The target is a BrnT family toxin from Pseudomonadota.

Target sequence: MKITFDPHKNARNRQKQGIDLAEIEAVFYDPYAITIEDLDHDEERFVTIGQDHLGRVVIVAYHYRGNHELRVISARTAQRHERQHDEQEAHHARTR

Starting nanobody, numbered sequentially along the chain: QVQLQESGGGSVQAGGSLKLSCAASGRTSSIFNMGWFRQAPGQDREFVATINKGGGTNYADSVKGRFTISRDNAKNTGYLQMNSLKPEDTAVYYCAALARDYDSDPGISLYWGQGTQVTVSS

The predicted pose of the binder on its target:
Amino acid sequence: MKITFDPHKNARNRQKQGIDLAEIEAVFYDPYAITIEDLDHDEERFVTIGQDHLGRVVIVAYHYRGNHELRVISARTAQRHERQHDEQEAHHARTR
Amino acid sequence: QVQLQESGGGSVQAGGSLKLSCAASGRTSSIFNMGWFRQAPGQDREFVATINKGGGTNYADSVKGRFTISRDNAKNTGYLQMNSLKPEDTAVYYCAALARDYDSDPGISLYWGQGTQVTVSS
């Protein structure tokens, strides 16, 4: 799977979000990542929430182009309300 | 901003049924997808089901034929009907919603409920 992005969007993403779209591939291999389909567009979009190579919890919006390309639209750090409780890197609470 | 509140969790015997509800409040008109995820102790949070605004659904293989997701757009509430429950369905069930959010590019924000416990005893 090849990851691509618009260089002009990446420049804006780095400026606004502090994230380089060339550096978020690890998110797609995070075993705890959660992916949700976004069907409110002309083409099928996806949102994936996971950790990047720096351990940041990031939200990545993207779509597939054909069978072998994943086109990244944007990425940003997750806000507190977007994080799973156990993504705070603390030991999770005792189960009931 | 959107707030999600789950209800309907509890304990049932194997083979039983439960119906979960997820009530959304706040800027609910911005919600375009709702879904359910679950997490058992010591396991990854796993996808259960999603429903879009037009009623299109998707299910994890482990729940197909037993669970039904639905939504009432007028009440801003999603539902998960869980039938033929198995002990393996024991988990905390989380509601999720994707909403439009102009502060992010491409204007999407994710919201989670706090979870509701489902326990299925054999």

All structures and outcomes below are model predictions, and none has been tested by experiment.

## Trial 1: N58K+L110T

Variant N58K+L110T shows a predicted loss in affinity. The binder's N58, in CDR2, has no steady target contact. Its L110, in CDR3, packs against the target's I49 and E82 and hydrogen-bonds to E82 through the backbone. The variant has no reliable pose. Smaller, more polar threonine may cover I49 poorly, but the two substitutions cannot be judged separately.

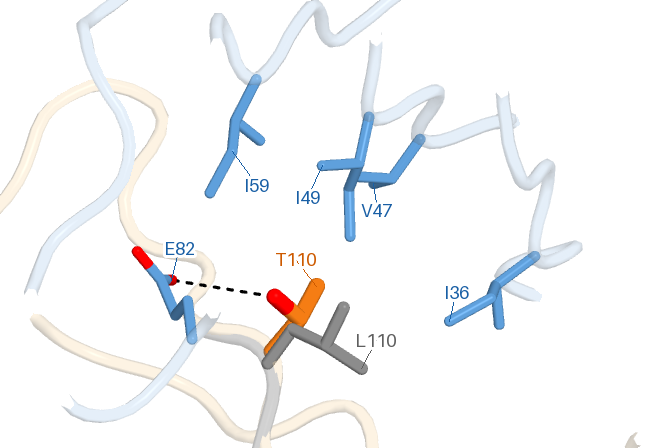
L110T near target I36, V47, I49, I59 and E82, with the old side chain gray, the new one orange and the target's residues blue. These views use one predicted model apiece and draw its polar contacts as dashes; some don't hold up in repeat predictions, and the text doesn't count them.

## Trial 2: I108V

Relative to the parent sequence, I108V is predicted to make the nanobody a better binder. Like isoleucine, this CDR3 valine rests against target V47 and makes a backbone hydrogen bond to target R76. The gains lie nearby: binder D105 adds a backbone hydrogen bond to target Q17, and binder P106 now meets target S74 and A75. Removing one carbon may let the loop settle closer. I108V joins the parent sequence.

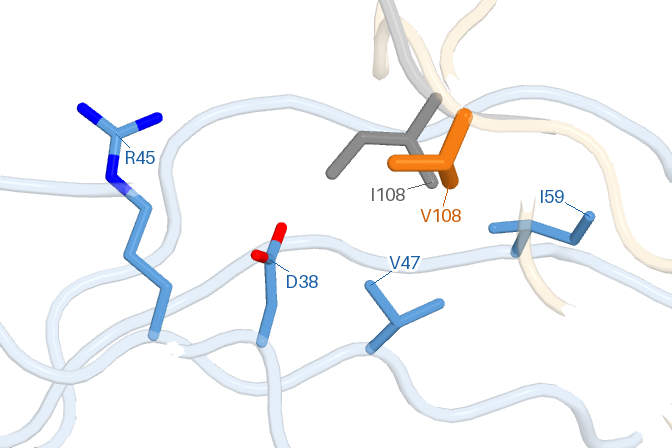
I108V with target D38, R45, V47 and I59.

## Trial 3: D105F

When D105F is introduced, predicted binding declines sharply. Besides its backbone bond to the target's helical Q17, the CDR3 aspartate hydrogen-bonds to S74 on a target strand. Phenylalanine is bulky and has no polar side-chain atoms to offer, which may explain why the model cannot place this variant with confidence.

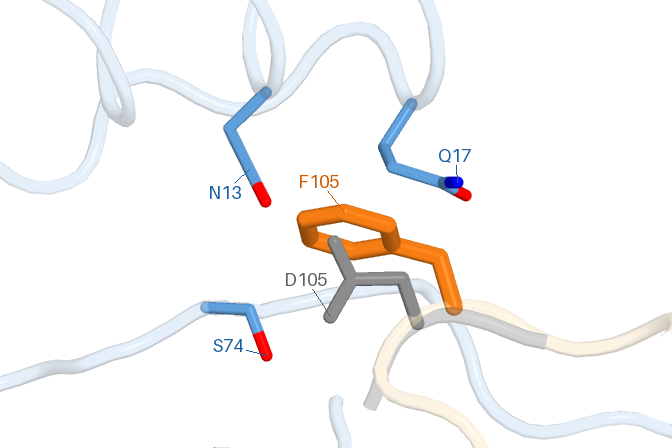
D105F with target N13, Q17 and S74.

## Trial 4: S109N+L110E

Carrying S109N+L110E, the modelled complex appears far less stable than the parent's. Binder S109, in CDR3, normally hydrogen-bonds to target H81, while L110 lies against target I49 and E82. No dependable pose emerges. Glutamate would put a negative charge beside both a hydrophobic residue and another acid, a plausible penalty, though asparagine may also contribute.

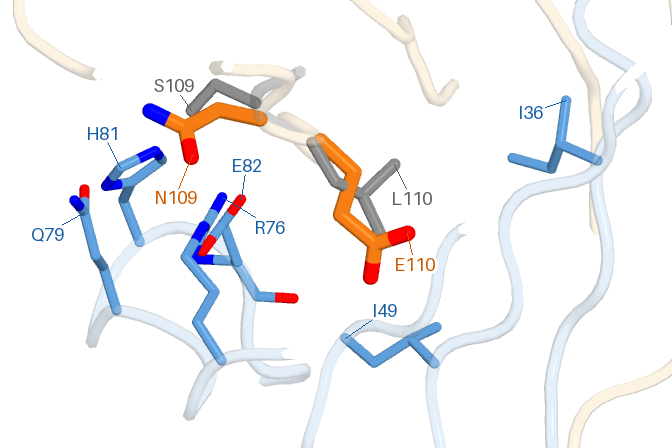
S109N+L110E laid onto the parent's pose, with target I36, I49, R76, Q79, H81 and E82.

## Trial 5: T50I+P106Q

With T50I+P106Q, the binder's predicted affinity falls steeply. Its T50, in CDR2, only grazes target I36, whereas P106 in CDR3 nestles against target A61, S74, A75 and R76. The variant's placement is uncertain. Glutamine would replace a compact, rigid ring with a flexible polar chain, making it the likelier cause, although this pair cannot establish that.

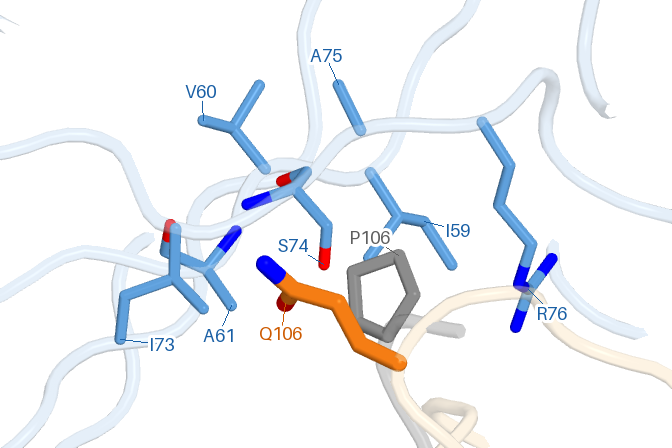
P106Q laid onto the parent's pose, with target I59, A61, S74, A75 and R76.

## Trial 6: D105L

Variant D105L gives a computed loss in affinity. The drop is milder than with phenylalanine, but again there is no trustworthy pose. Leucine is closer to aspartate in shape yet cannot hydrogen-bond to target S74 through its side chain, suggesting that polarity matters here as well as size.

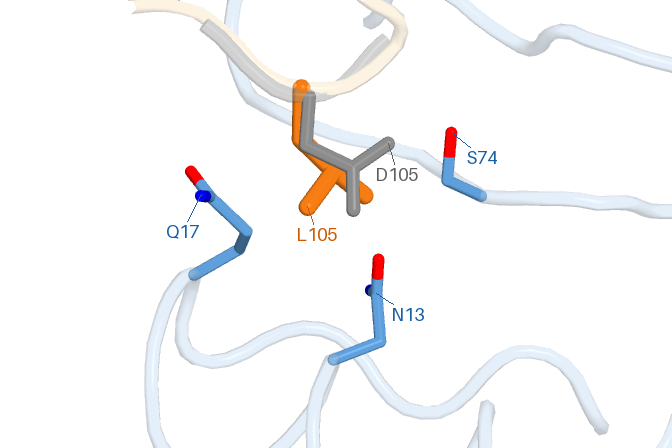
D105L with target N13, Q17 and S74.

## Trial 7: L98I+D105N

Compared with the parent sequence, L98I+D105N is expected to give a poorer binder. The pose shifts. In CDR3, L98 touches target I36 and V47, while I98 touches I34, I36 and I49. N105 trades the bonds to target Q17 and S74 for a backbone bond to R76.

Elsewhere, binder F32 moves from target D38 to I36, and binder N33 loses a hydrogen bond to the target's E37 backbone. With so much rearranged, neither substitution can take the blame alone.

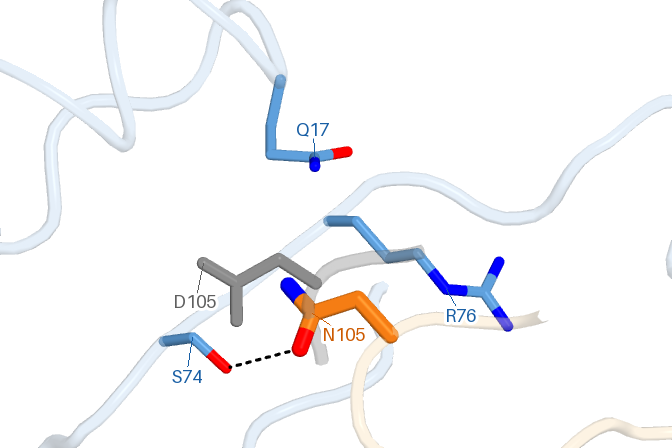
D105N with target Q17, S74 and R76.

## Trial 8: D105Y+S109G

When D105Y+S109G enters the parent sequence, modelled binding weakens greatly. The pair removes the side chains that hydrogen-bond to target S74 and H81, and no convincing pose is found. Tyrosine's ring may be as awkward as phenylalanine's, and glycine may loosen the loop, but their effects are not separated.

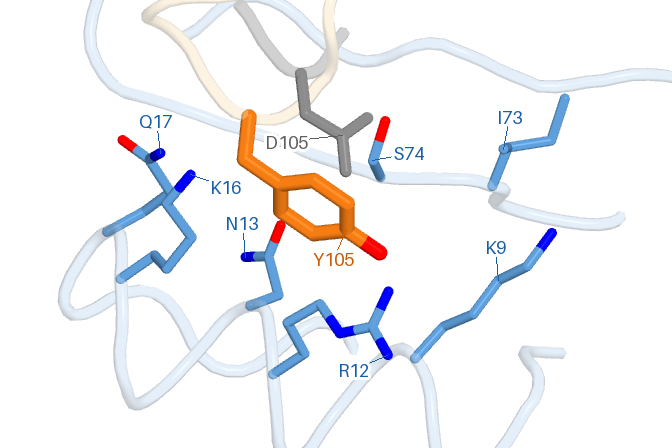
D105Y with target N13, K16, Q17, I73 and S74.

## Trial 9: L110I

Carrying L110I, the complex is predicted to be less stable. Isoleucine keeps leucine's contacts with target I49 and E82, and the binder's framework R45 gains a salt bridge to target D86. However, the D105 and P106 contacts acquired in trial 2 disappear. Branching next to the backbone may nudge CDR3 out of place, even though hydrophobicity is preserved.

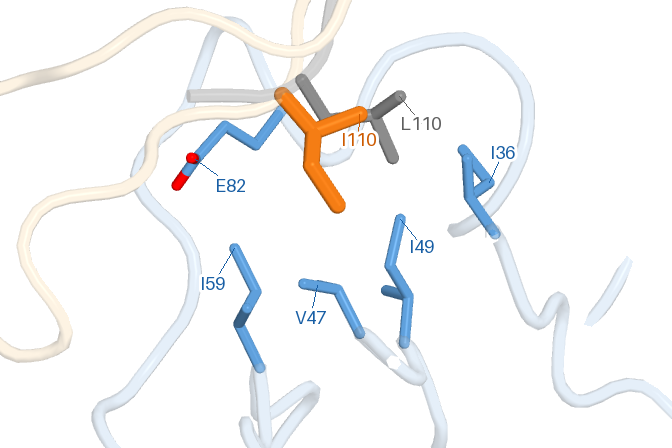
L110I with target I36, V47, I49, I59 and E82.

## Trial 10: T50F+D105N

With T50F+D105N, the binder's computed affinity drops a long way. The pose becomes too uncertain to read. Phenylalanine may crowd the spot where threonine brushes target I36, and asparagine removes the charge from the residue that bonds to target S74. Both variants containing D105N fare worse, but neither tests it alone.

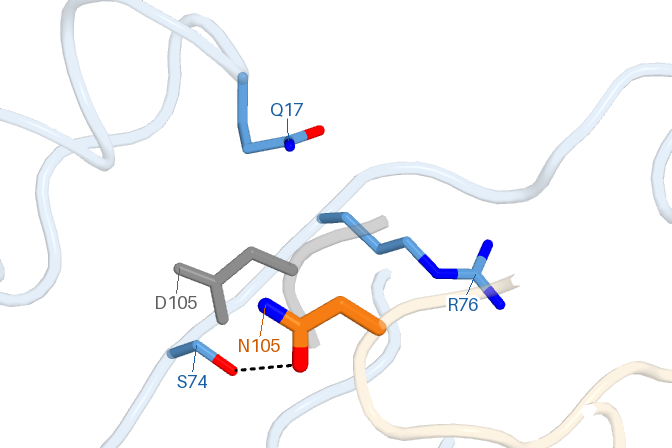
D105N with target Q17, S74 and R76.

## Trial 11: D105R+P106H

Variant D105R+P106H shows a large predicted loss in affinity. The model finds no credible arrangement for it. Arginine reverses and extends the charge beside target Q17 and S74, while histidine puts a larger, polar ring where proline fits against target A61 and A75. Either could unseat this part of CDR3.

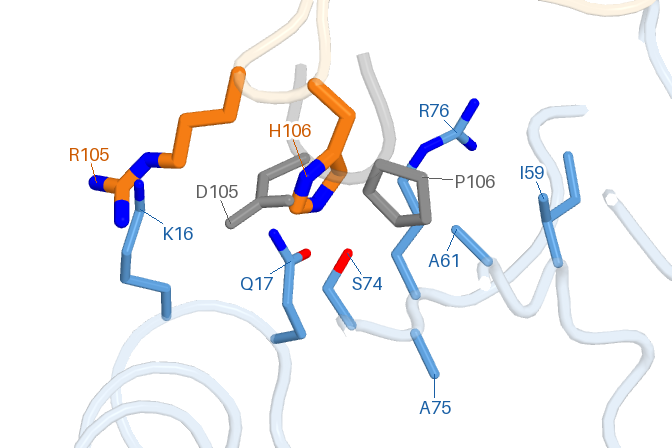
D105R+P106H laid onto the parent's pose, with target Q17, I59, A61, S74, A75 and R76.

## Trial 12: F32I+G54L

Relative to the parent sequence, F32I+G54L yields a better binder in the model. In CDR1, isoleucine keeps phenylalanine's contact with target D38 and also reaches D40. Position 54, in CDR2, has no steady contact before or after, but its neighbor K53 gains a salt bridge to target D40. Binder F37 loses touch with target I36.

The two loops may now fit this acidic stretch better, though the credit cannot be divided. Both substitutions are carried forward.

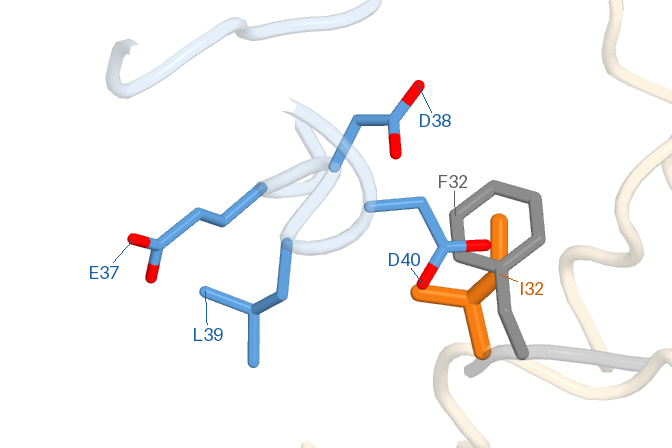
F32I with target E37, D38, L39 and D40.

## Trial 13: I32N

When I32N is introduced, predicted binding holds steady. Asparagine exchanges packing against target D38 and D40 for a hydrogen bond to D40, and binder R45 forms a salt bridge to target D86. This position seems to tolerate either a polar or a hydrophobic side chain. The parent sequence keeps I32.

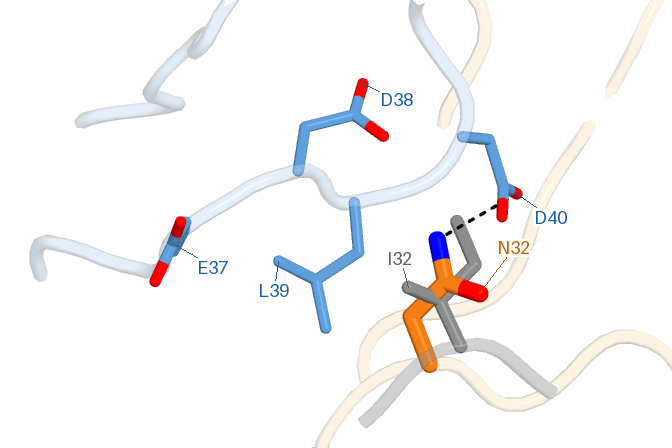
I32N with target E37, D38, L39 and D40.

## Trial 14: N52Y

Carrying N52Y, the computed complex appears less stable. In CDR2, tyrosine retains asparagine's contact with target L39 and adds packing and a hydrogen bond to E37. The framework gains contacts with target H85 and D86, but binder R45 lets go of target Q84, and binder N33 of target I36. The larger ring may tilt the nanobody, so that local gains cost contacts elsewhere.

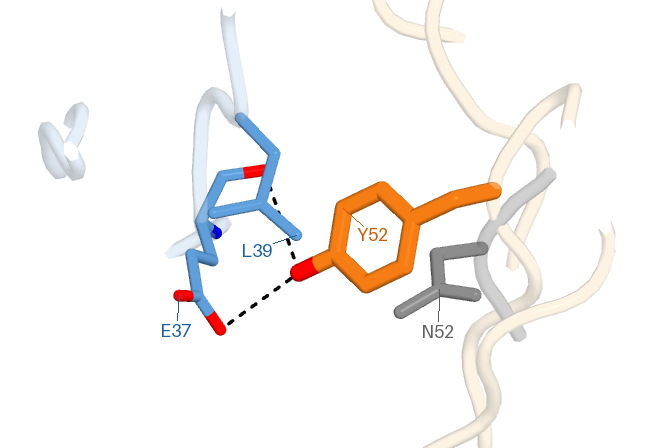
N52Y with target E37 and L39.

## Trial 15: P106S

With P106S, the binder's predicted affinity falls sharply. Proline's packing against target I59, A61, S74, A75 and R76 gives way to a hydrogen bond from serine to R76. Binder S104 also bonds to R76, while D105 loses target S74 and swaps its backbone bond to Q17 for a side-chain one. These polar contacts apparently cannot replace the ring's close fit and rigidity.

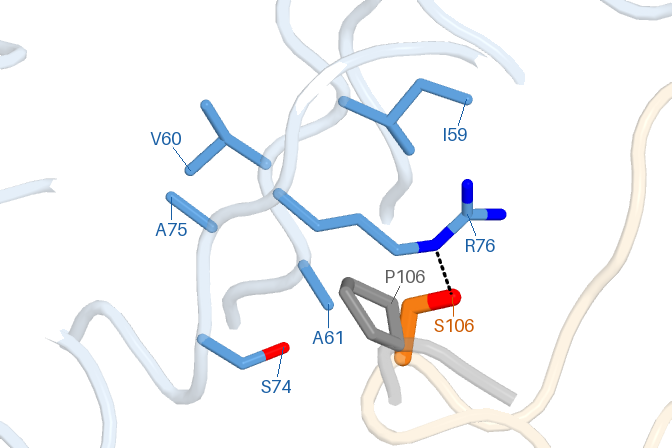
P106S with target I59, V60, A61, S74, A75 and R76.

## Trial 16: L110K

Variant L110K brings a large computed loss in affinity. Lysine might seem a natural partner for target E82, but no reliable pose results. Leucine also covers target I49, and burying a charge against that hydrophobic side chain probably costs more than a salt bridge could repay.

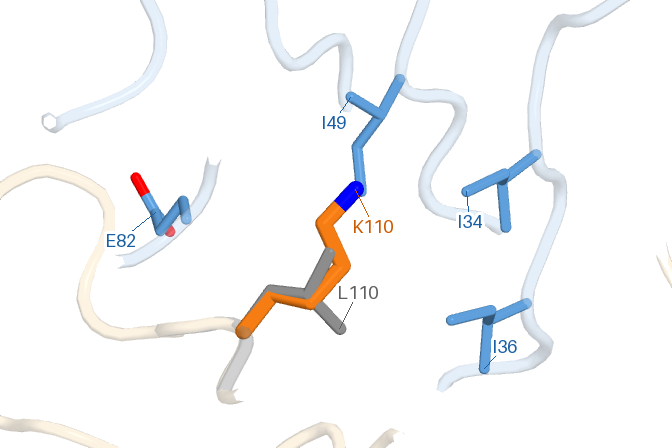
L110K laid onto the parent's pose, with target I34, I36, I49 and E82.

## Trial 17: L98F

Relative to the parent sequence, L98F is predicted to make a far better binder. Leucine here touches only target I36, whereas phenylalanine spans I34, I36 and I49 on the target's strands. Binder S104 now packs against target R76, and P106 adds contact with V60 and a backbone bond to R76, although binder I32 leaves target D40.

The broad ring probably fills this hydrophobic patch and steadies CDR3. Isoleucine reached the same residues in trial 7, but alongside D105N and in a shifted pose. L98F joins the parent sequence.

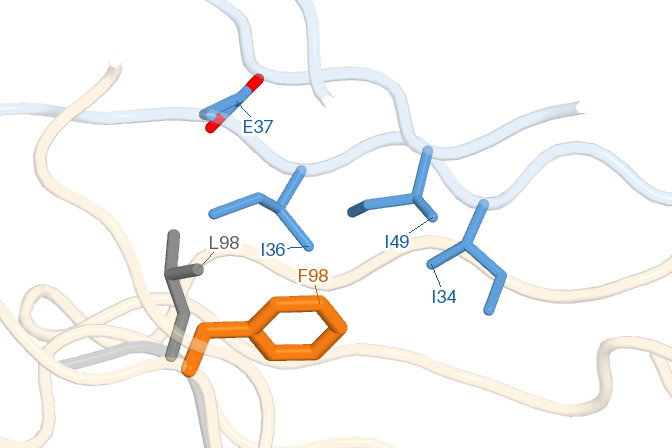
L98F with target I34, I36, E37 and I49.

## Trial 18: P106L

When P106L is introduced, expected binding declines steeply. Leucine still touches target I59, S74 and R76, but loses V60, A61, A75 and the backbone bond to R76. Binder S104 separates from target R76, and D105 from Q17 and S74, while framework Y94 gains contact with target Q84. Since even a hydrophobic replacement fares badly, proline's shape and backbone constraint probably matter.

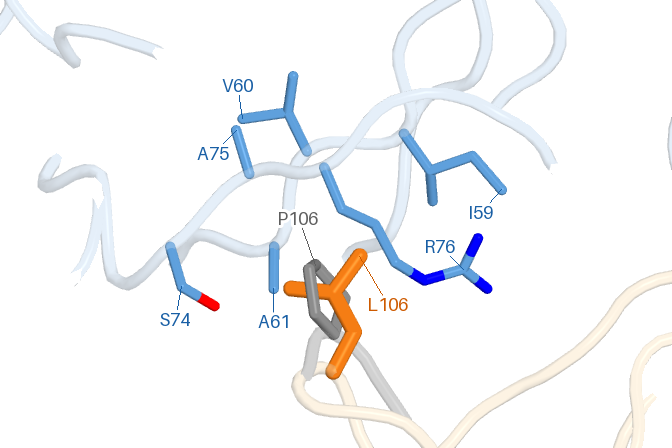
P106L with target I59, V60, A61, S74, A75 and R76.

## Trial 19: F98D+P106R

Carrying F98D+P106R, the modelled complex appears much less stable. It has no well-defined pose. Aspartate would bring a charge to the target's isoleucine patch, and arginine would bring a long, positive chain into proline's snug site beside target R76. Both look unfavorable, though their shares are unknown.

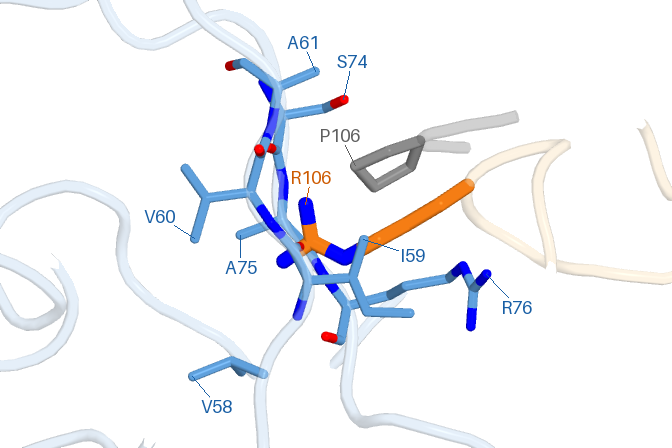
P106R laid onto the parent's pose, with target I59, V60, A61, S74, A75 and R76.

## The final design

The best design carries F32I+G54L+L98F+I108V. It is predicted to bind far better than the starting nanobody, with a confidently modelled interface.

Final sequence: QVQLQESGGGSVQAGGSLKLSCAASGRTSSIINMGWFRQAPGQDREFVATINKLGGTNYADSVKGRFTISRDNAKNTGYLQMNSLKPEDTAVYYCAAFARDYDSDPGVSLYWGQGTQVTVSS

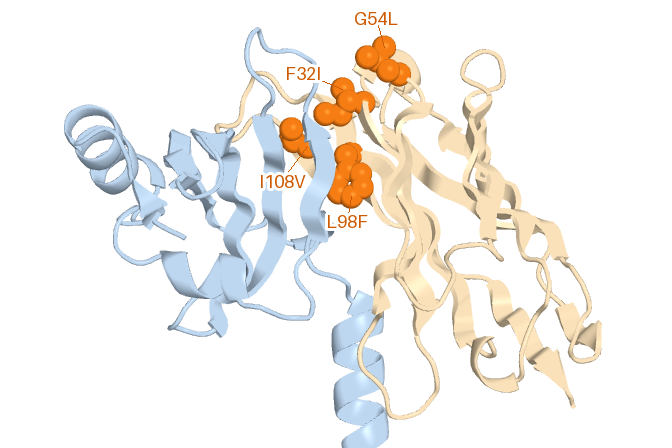
The whole final complex, with the target pale blue, the binder pale orange and side chains that differ from the start as orange spheres.

The predictions favor a binder whose CDR3 fits closely against the target's strands. That means an aromatic ring at 98 over target I34, I36 and I49, aspartate at 105 beside Q17 and S74, and proline at 106 against I59 to A61 and S74 to R76. Valine is preferred to isoleucine at 108, next to target V47, and leucine does best at 110, next to target E82.

Around this core, binder K53 and R100 pair with the target's acidic D38 and D40 stretch, while N52 and L54 lie against target L39. The binder's framework contributes too: F37 and W112 meet target I34, D44 meets Y32, and R45 pairs with D86. These framework positions were never varied, so their importance is inferred from contacts alone. Binder position 32 accepts isoleucine or asparagine.

The predictions argue against replacing P106, putting hydrophobic or bulky groups at 105, placing a charge or isoleucine at 110, or enlarging N52 to tyrosine. They favor added contacts that leave the rest of the interface, especially CDR3, well seated.